Fitting a nanobody to an ATP synthase subunit

This site poses a problem of mixed chemistry: its strands carry greasy side chains close to lysines and arginines, so a binder must cover the former without stranding the charges of the latter. The target is the N-terminal domain-containing protein of the ATP synthase F1 delta/epsilon subunit type, from a candidate-phylum bacterium.

Target sequence: MAEQPRFKVKVFSPYQTFYKGTALSLSAQNATGPFDVLFNHGNFFTLISPGIVRVDTGYDTVEIEVTRGIMRVADNNVTLFANV

Starting nanobody: QVQLVESGGGLVQAGGSLRLSCTASGYTFDDFFLAWYRQAPGKERELVAAIFGGGFETYADSVKGRFTISRDNTKNTVSLQMDSLKPEDTAVYYCNAVDDNGGADDDKRFWGQGTQVTVSS

Here is the predicted structure of the unmutated complex.
């Protein structure tokens, strides 16, 4: 039985890395409302609205409080430049 | 080895303008997160403006409408145009570049040495 596909996630700031690893899904929010990222999500950039970004690692859930951020989704990589 | 060199700081009267520039050597800015931070005496370093690949820009509320970040990849330069300067804008301004490196190695984070901006009333 094939495992669920994973994508890479990095959440960092100019000073530290909050999370670096793989994920089954990521949930976040932007000006249009909440959204989810899964494997093979289309490419986009977005500003992140204040709230909790949740990363489902398949083993646990990592929650990162973000006051403001910039997210890039491309090539099964998610990069969140948080609290910028 | 990447080096960031800031220029354009100085003394200016309130209401005046300055343009800061930061030039990188040893790296190309194509996909870097690029930002300007500032630090006034006795305060923590704070974000002023950031520009991301694809052209997204963000600004501190205190500078919106007065400051403009831009980048020129052909000159490997990020700039901060500062208009309508106020005495509270007085600080050391730092250029910052962060490469996300696609998750391969630890983050590459670079800071310039800073340039002083002083706004007198």

All structures and effects on binding here are estimates from computation, not measurements. Numbering runs sequentially along each chain rather than following an antibody scheme. Swaps are always in the binder, and each candidate is compared with the baseline, the best design so far.

Problem: In CDR2, F52 rests on target F45, I70 and R72; in CDR3, G102 grazes target K8 and N77. Characterise the predicted binding outcome of F52M+G102V.

Solution: Improved predicted binding, making this the baseline. M52 keeps those partners and adds target T79, while V102 lies against target K8, V9, K10 and N77. Flexible methionine may fit better, and valine supplies surface that glycine lacks, but their contributions cannot be separated.

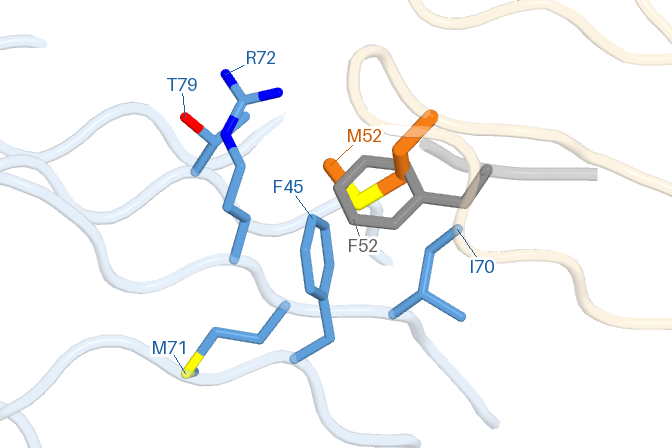
F52M beside target F45, I70, R72 and T79, with the old side chain gray, the new one orange and target residues blue. Dashes in these pictures mark polar contacts in a single prediction; the discussion ignores those that don't recur across predictions.

Problem: In CDR3, N96 touches target P14, and D99 makes a backbone hydrogen bond with target K10. Is N96R+D99N predicted to strengthen or weaken binding?

Solution: Predicted to weaken it greatly. No reliable bound arrangement emerges. A long arginine might crowd the proline, though either swap could be responsible.

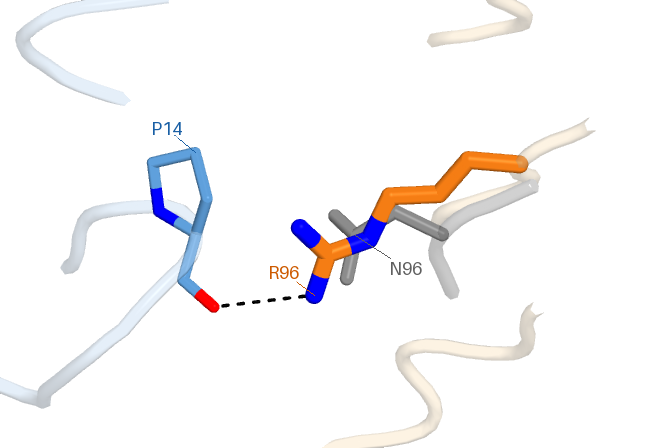
N96R beside target P14.

Problem: F56 in CDR2 covers target F45, T46, L47 and I70. D100 in CDR3 touches target F12 and T79 and pairs with R72. True or false: F56V+D100G would favor predicted binding.

Solution: False; it stays about the same. V56 reaches only target F45 and I70, and G100 makes a backbone hydrogen bond with T79. Binder D31 takes over the salt bridge to target R72, perhaps compensating.

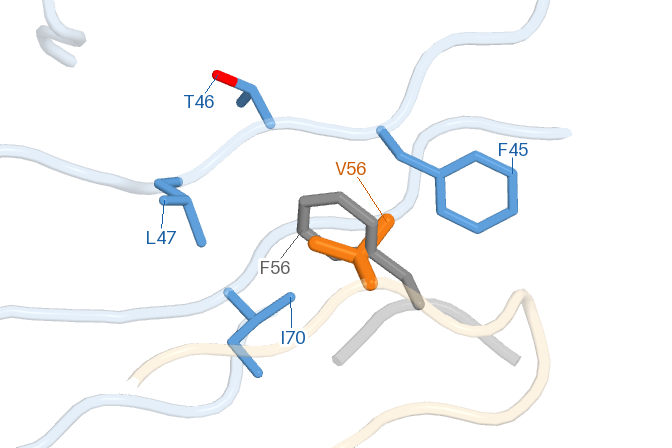
F56V beside target F45, T46, L47 and I70.

Problem: T58 in CDR2 touches target I70 and hydrogen-bonds to R68, while D106 in CDR3 brushes target K20. How does T58D+D106E affect predicted binding?

Solution: It is essentially unchanged, so the baseline stays. D58 forms a salt bridge with target R68 and contacts L47 and I70; E106 remains peripheral. An exposed charge pair may offer little more than the hydrogen bond it replaces.

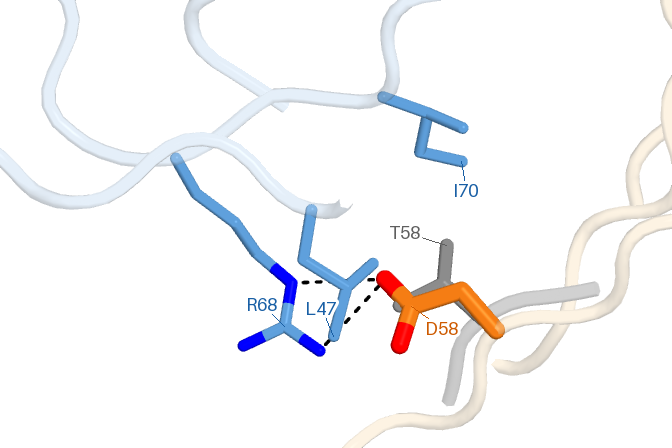
T58D beside target L47, R68 and I70.

Problem: In CDR3, N101 skims target K10, whereas D107 forms salt bridges with target K10 and K20 and hydrogen-bonds to T17. Is N101E+D107Y expected to strengthen or weaken binding?

Solution: Expected to weaken it. Y107 lies against target K10, F12, T17 and K20, and E101 finds no lasting partner. Binder D99 and V102 also lose contacts. A ring probably cannot replace an acid between lysines, although the swaps are not tested apart.

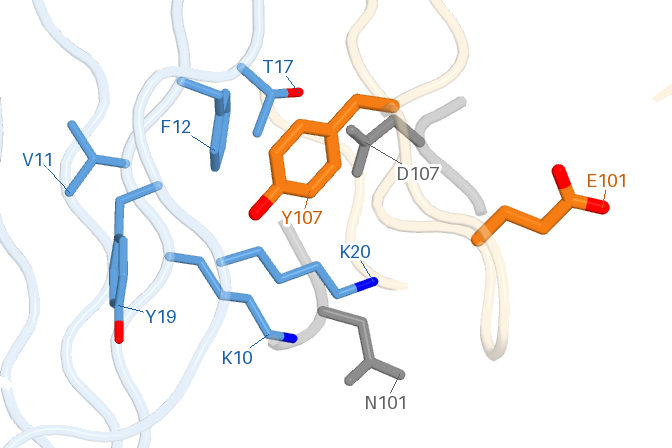
D107Y and N101E near target K10, F12, T17 and K20.

Problem: R109 in CDR3 hydrogen-bonds to target T17 and the S13 backbone and leans on Y15 and Q16; binder N101 skims target K10. True or false: N101D+R109M would favor predicted binding.

Solution: False; it would disfavor it. M109 settles on target F12, S13 and P14, D101 has no steady contact, and binder Y37 and N96 leave target P14. Methionine cannot reproduce arginine's hydrogen bonds, which may contribute.

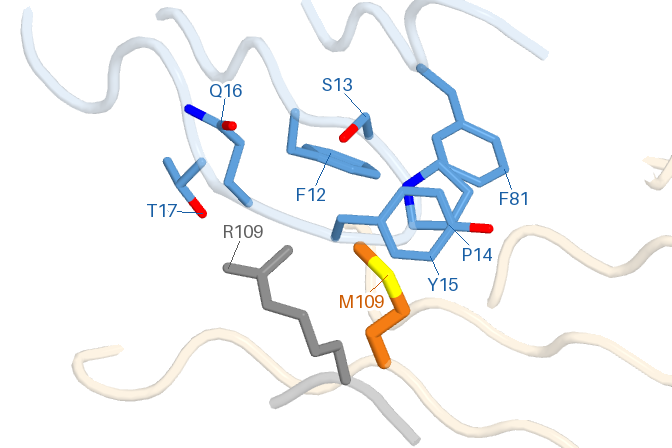
R109M beside target residues F12 through T17.

Problem: Binder R109 again starts against target S13, Y15, Q16 and T17. Characterise the predicted outcome of R109S alone.

Solution: Impaired predicted binding, with no dependable placement of the nanobody. This baseline appears to rely on arginine's long reach to the target loop.

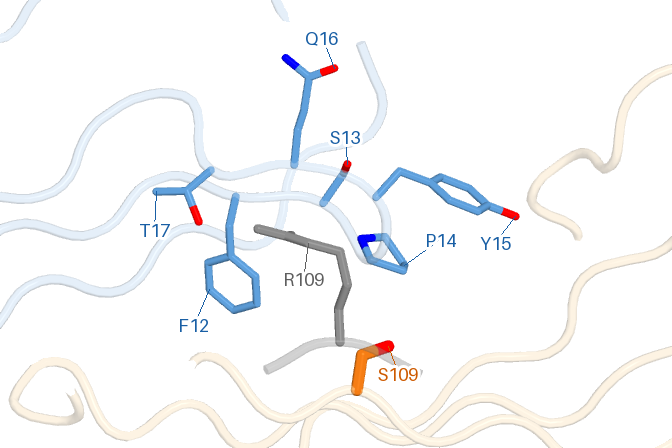
R109S beside target residues F12 through T17.

Problem: Binder T58 contacts target R68 and I70, and G103 in CDR3 has no steady partner. Is T58D+G103N predicted to strengthen or weaken binding?

Solution: Predicted to strengthen it, and both swaps enter the baseline. D58 again pairs with target R68, and N103 hydrogen-bonds to target K8, although binder D107 loses its bridge to target K20. The earlier T58D candidate was neutral, hinting at a role for N103, but neither swap is isolated.

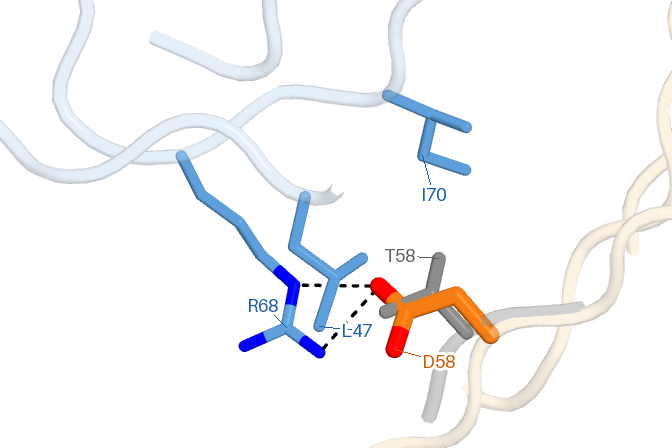
T58D beside target L47, R68 and I70.

Problem: Binder N96 sits against target P14. True or false: N96D would favor predicted binding.

Solution: False; predicted binding falls sharply, and no reliable complex emerges. Aspartate is nearly the size of asparagine, so the likely cost is burying a charge beside proline. That could also apply to the earlier arginine.

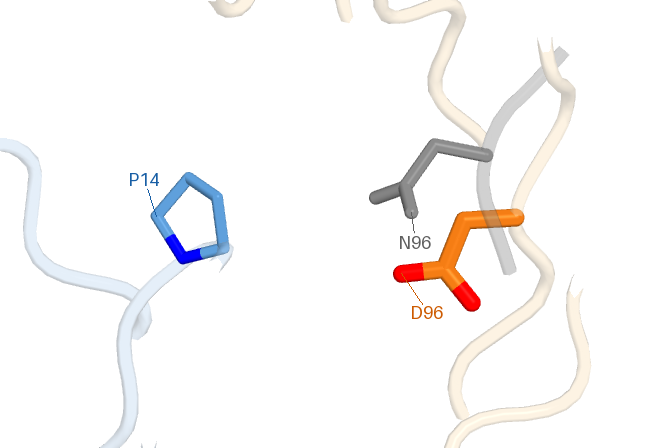
N96D beside target P14.

Problem: Binder M52 currently touches target I70, R72 and T79. What does M52Y do to predicted binding?

Solution: It impairs it. Y52 contacts target F45 and hydrogen-bonds to R72 but leaves I70 and T79. Binder D99 also loses its bond to target K10, and binder D100 its contact with target F12. A rigid ring may fit this spot less well than a pliable chain.

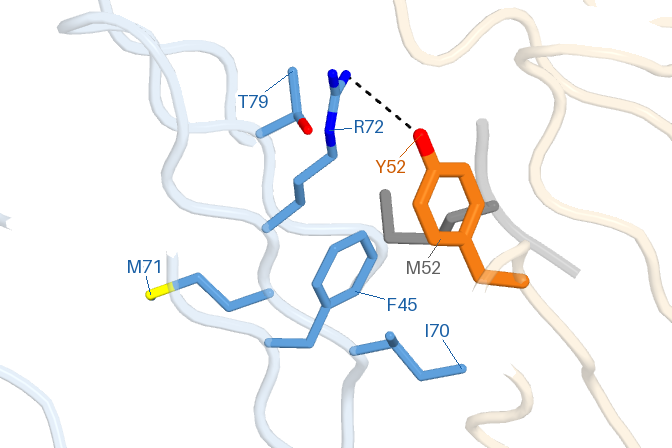
M52Y beside target F45, I70, R72 and T79.

Problem: F33 in CDR1 meets target F12 and F81. Is F33V predicted to strengthen or weaken binding?

Solution: Predicted to strengthen it, so V33 joins the baseline. Valine keeps both aromatic partners, while binder V98 gains target P14 and F81, and framework Y37 hydrogen-bonds to target N83. The smaller side chain probably lets its neighbours settle closer.

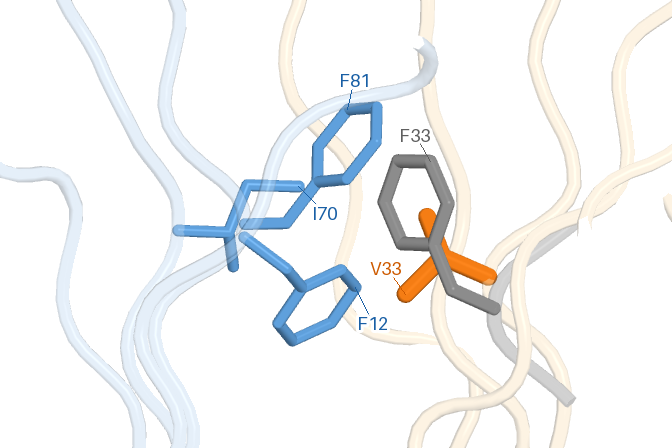
F33V beside target F12, I70 and F81.

Problem: D31 in CDR1 has no steady contact. Binder R109 now hydrogen-bonds to target T17 and the S13 and Q16 backbone, and touches P14 and Y15. True or false: D31N+R109S would favor predicted binding.

Solution: False; it is about the same, and the baseline stands. N31 stays unengaged, while S109 touches target P14 and hydrogen-bonds to its backbone. The improved interface may now depend less on arginine.

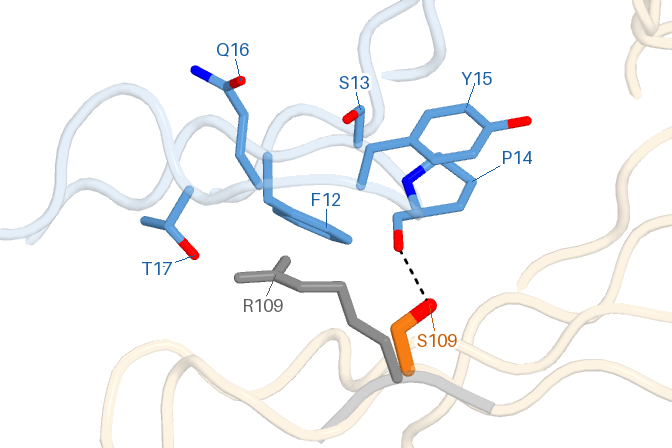
R109S beside target P14 and its neighbours from F12 to T17.

Problem: Binder F56 covers target F45, T46, L47 and I70, and D105 in CDR3 grazes target K20. Characterise the predicted outcome of F56V+D105L.

Solution: Essentially unchanged predicted binding. V56 again retains target F45 and I70, which may be enough, and L105 remains marginal.

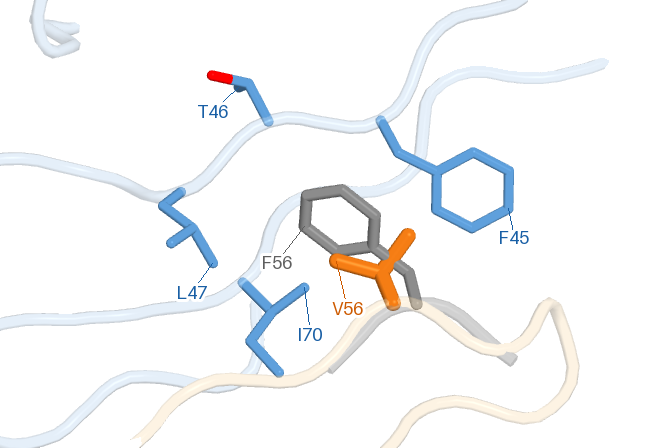
F56V beside target F45, T46, L47 and I70.

Problem: F29 in CDR1 makes no lasting contact, and binder R109 spans target S13 to T17. Is F29L+R109S expected to strengthen or weaken binding?

Solution: Neither; predicted binding holds. L29 has no partner, and S109 again bonds to the target P14 backbone. Binder Y37 loses its bond to target N83 without evident cost.

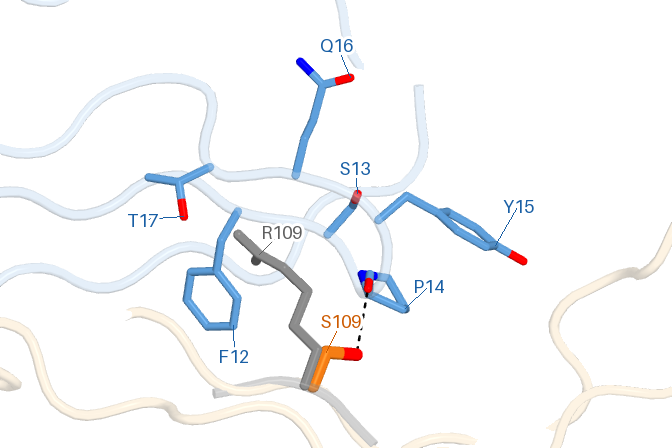
R109S near target S13, P14, Q16 and T17.

Problem: Binder D99 makes a backbone hydrogen bond with target K10. True or false: D99S would favor predicted binding.

Solution: False; predicted binding barely moves. S99 keeps the bond, which evidently does not need an acidic side chain.

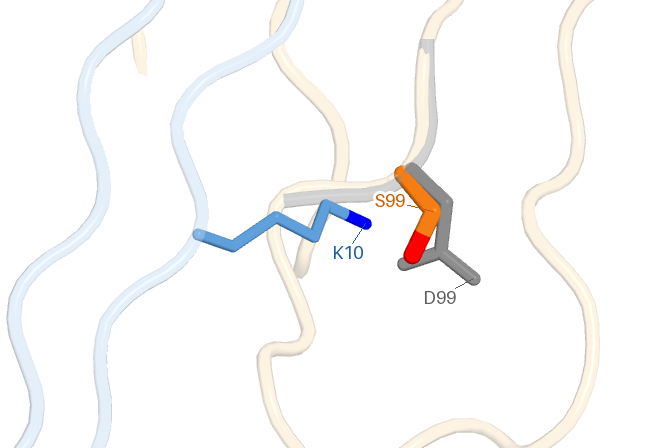
D99S beside target K10.

Problem: Binder D99 bonds to target K10, and binder R109 to target S13, Q16 and T17. How does D99S+R109S affect predicted binding?

Solution: It stays about level. The serines make backbone bonds with target K10 and P14 respectively, which may explain why both charges can go.

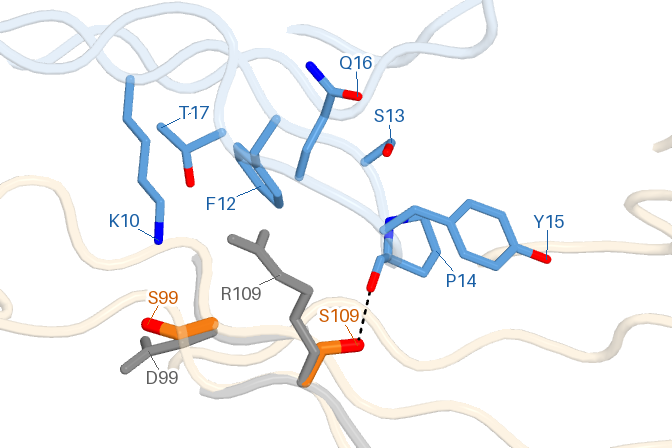
R109S and D99S near target K10, P14 and T17.

Problem: Binder F56 lies across target F45, T46, L47 and I70. Is F56Y predicted to strengthen or weaken binding?

Solution: Neither; the prediction is about the same. Y56 covers the same residues, and its hydroxyl finds no hydrogen-bond partner on the target.

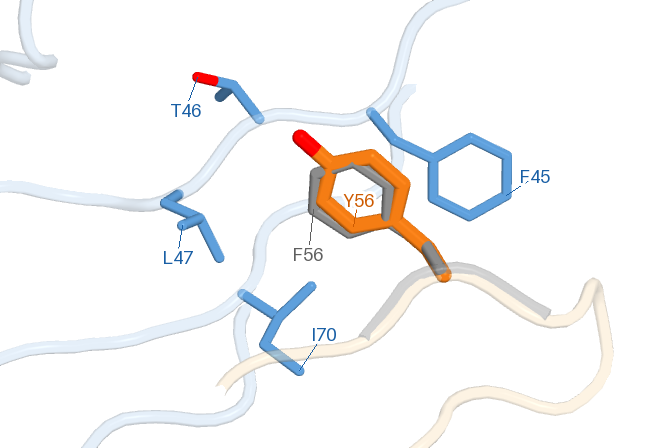
F56Y beside target F45, T46, L47 and I70.

Problem: Binder D105 brushes target K20, and binder R109 holds target S13 to T17. True or false: D105E+R109S would favor predicted binding.

Solution: False; it is largely unaffected. The longer acid still only brushes target K20, and S109 repeats its apparently adequate bond to target P14.

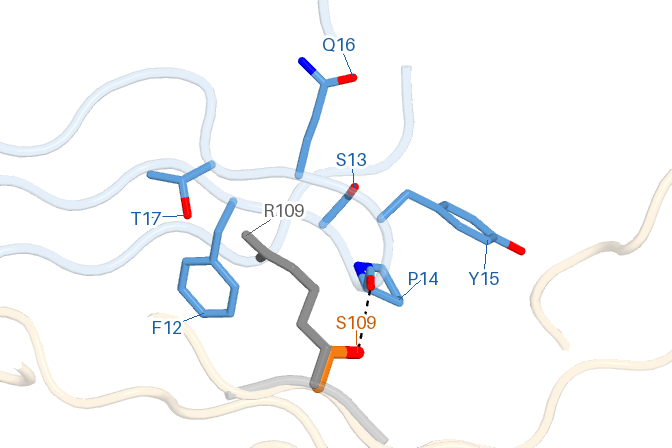
R109S near target P14, Y15, Q16 and T17.

Problem: Binder N101 skims target K10. Characterise the predicted outcome of N101D.

Solution: Unchanged predicted binding, or nearly so. D101 makes a backbone hydrogen bond with target K10 but no salt bridge. This points toward R109M as the trouble in their earlier pairing, though the baseline has since changed.

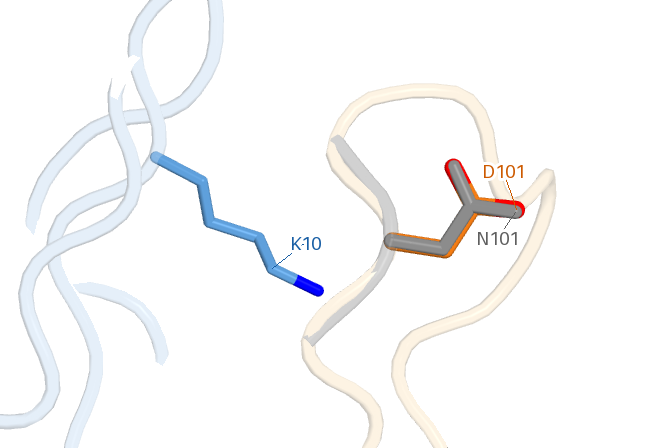
N101D beside target K10.

The best design carries F33V+F52M+T58D+G102V+G103N. It is predicted to bind far better than the start, with moderate confidence in the modelled interface.

Final nanobody: QVQLVESGGGLVQAGGSLRLSCTASGYTFDDFVLAWYRQAPGKERELVAAIMGGGFEDYADSVKGRFTISRDNTKNTVSLQMDSLKPEDTAVYYCNAVDDNVNADDDKRFWGQGTQVTVSS

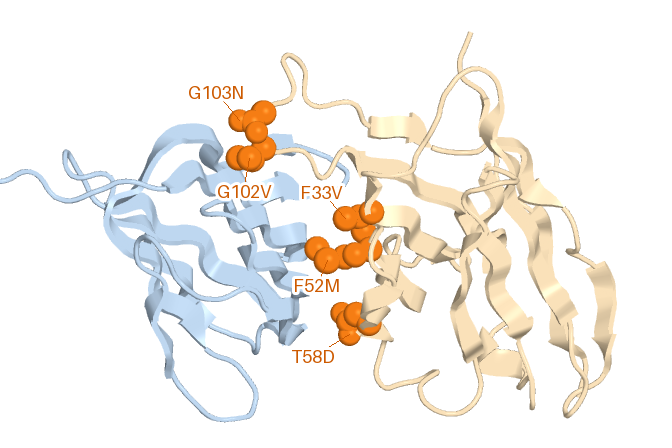
The whole final complex, with the target pale blue, the binder pale orange and side chains that differ from the start as orange spheres.

The predictions favor modest hydrophobic side chains over the target's greasy centre: valine at binder 33 against target F12 and F81, supported by binder V98, and methionine at 52 against target F45, I70 and R72. Binder 56 accepts phenylalanine, tyrosine or valine. Beside target P14, they favor small, neutral asparagine at 96, with framework Y37 and W111 nearby.

Around that centre, the preferred design sets acids at 58, 100 and 107 against target R68, R72 and K10/K20, though the one at 100 appears replaceable. Valine at 102 and asparagine at 103 engage the strand around target K8, with their individual worth unresolved. Arginine at 109 suits the target's S13 to T17 stretch, while serine is tolerated only in the most improved baseline. The predictions argue most strongly against charge at 96, also against large rings at 33 and 52, and more tentatively against tyrosine at 107 or methionine at 109.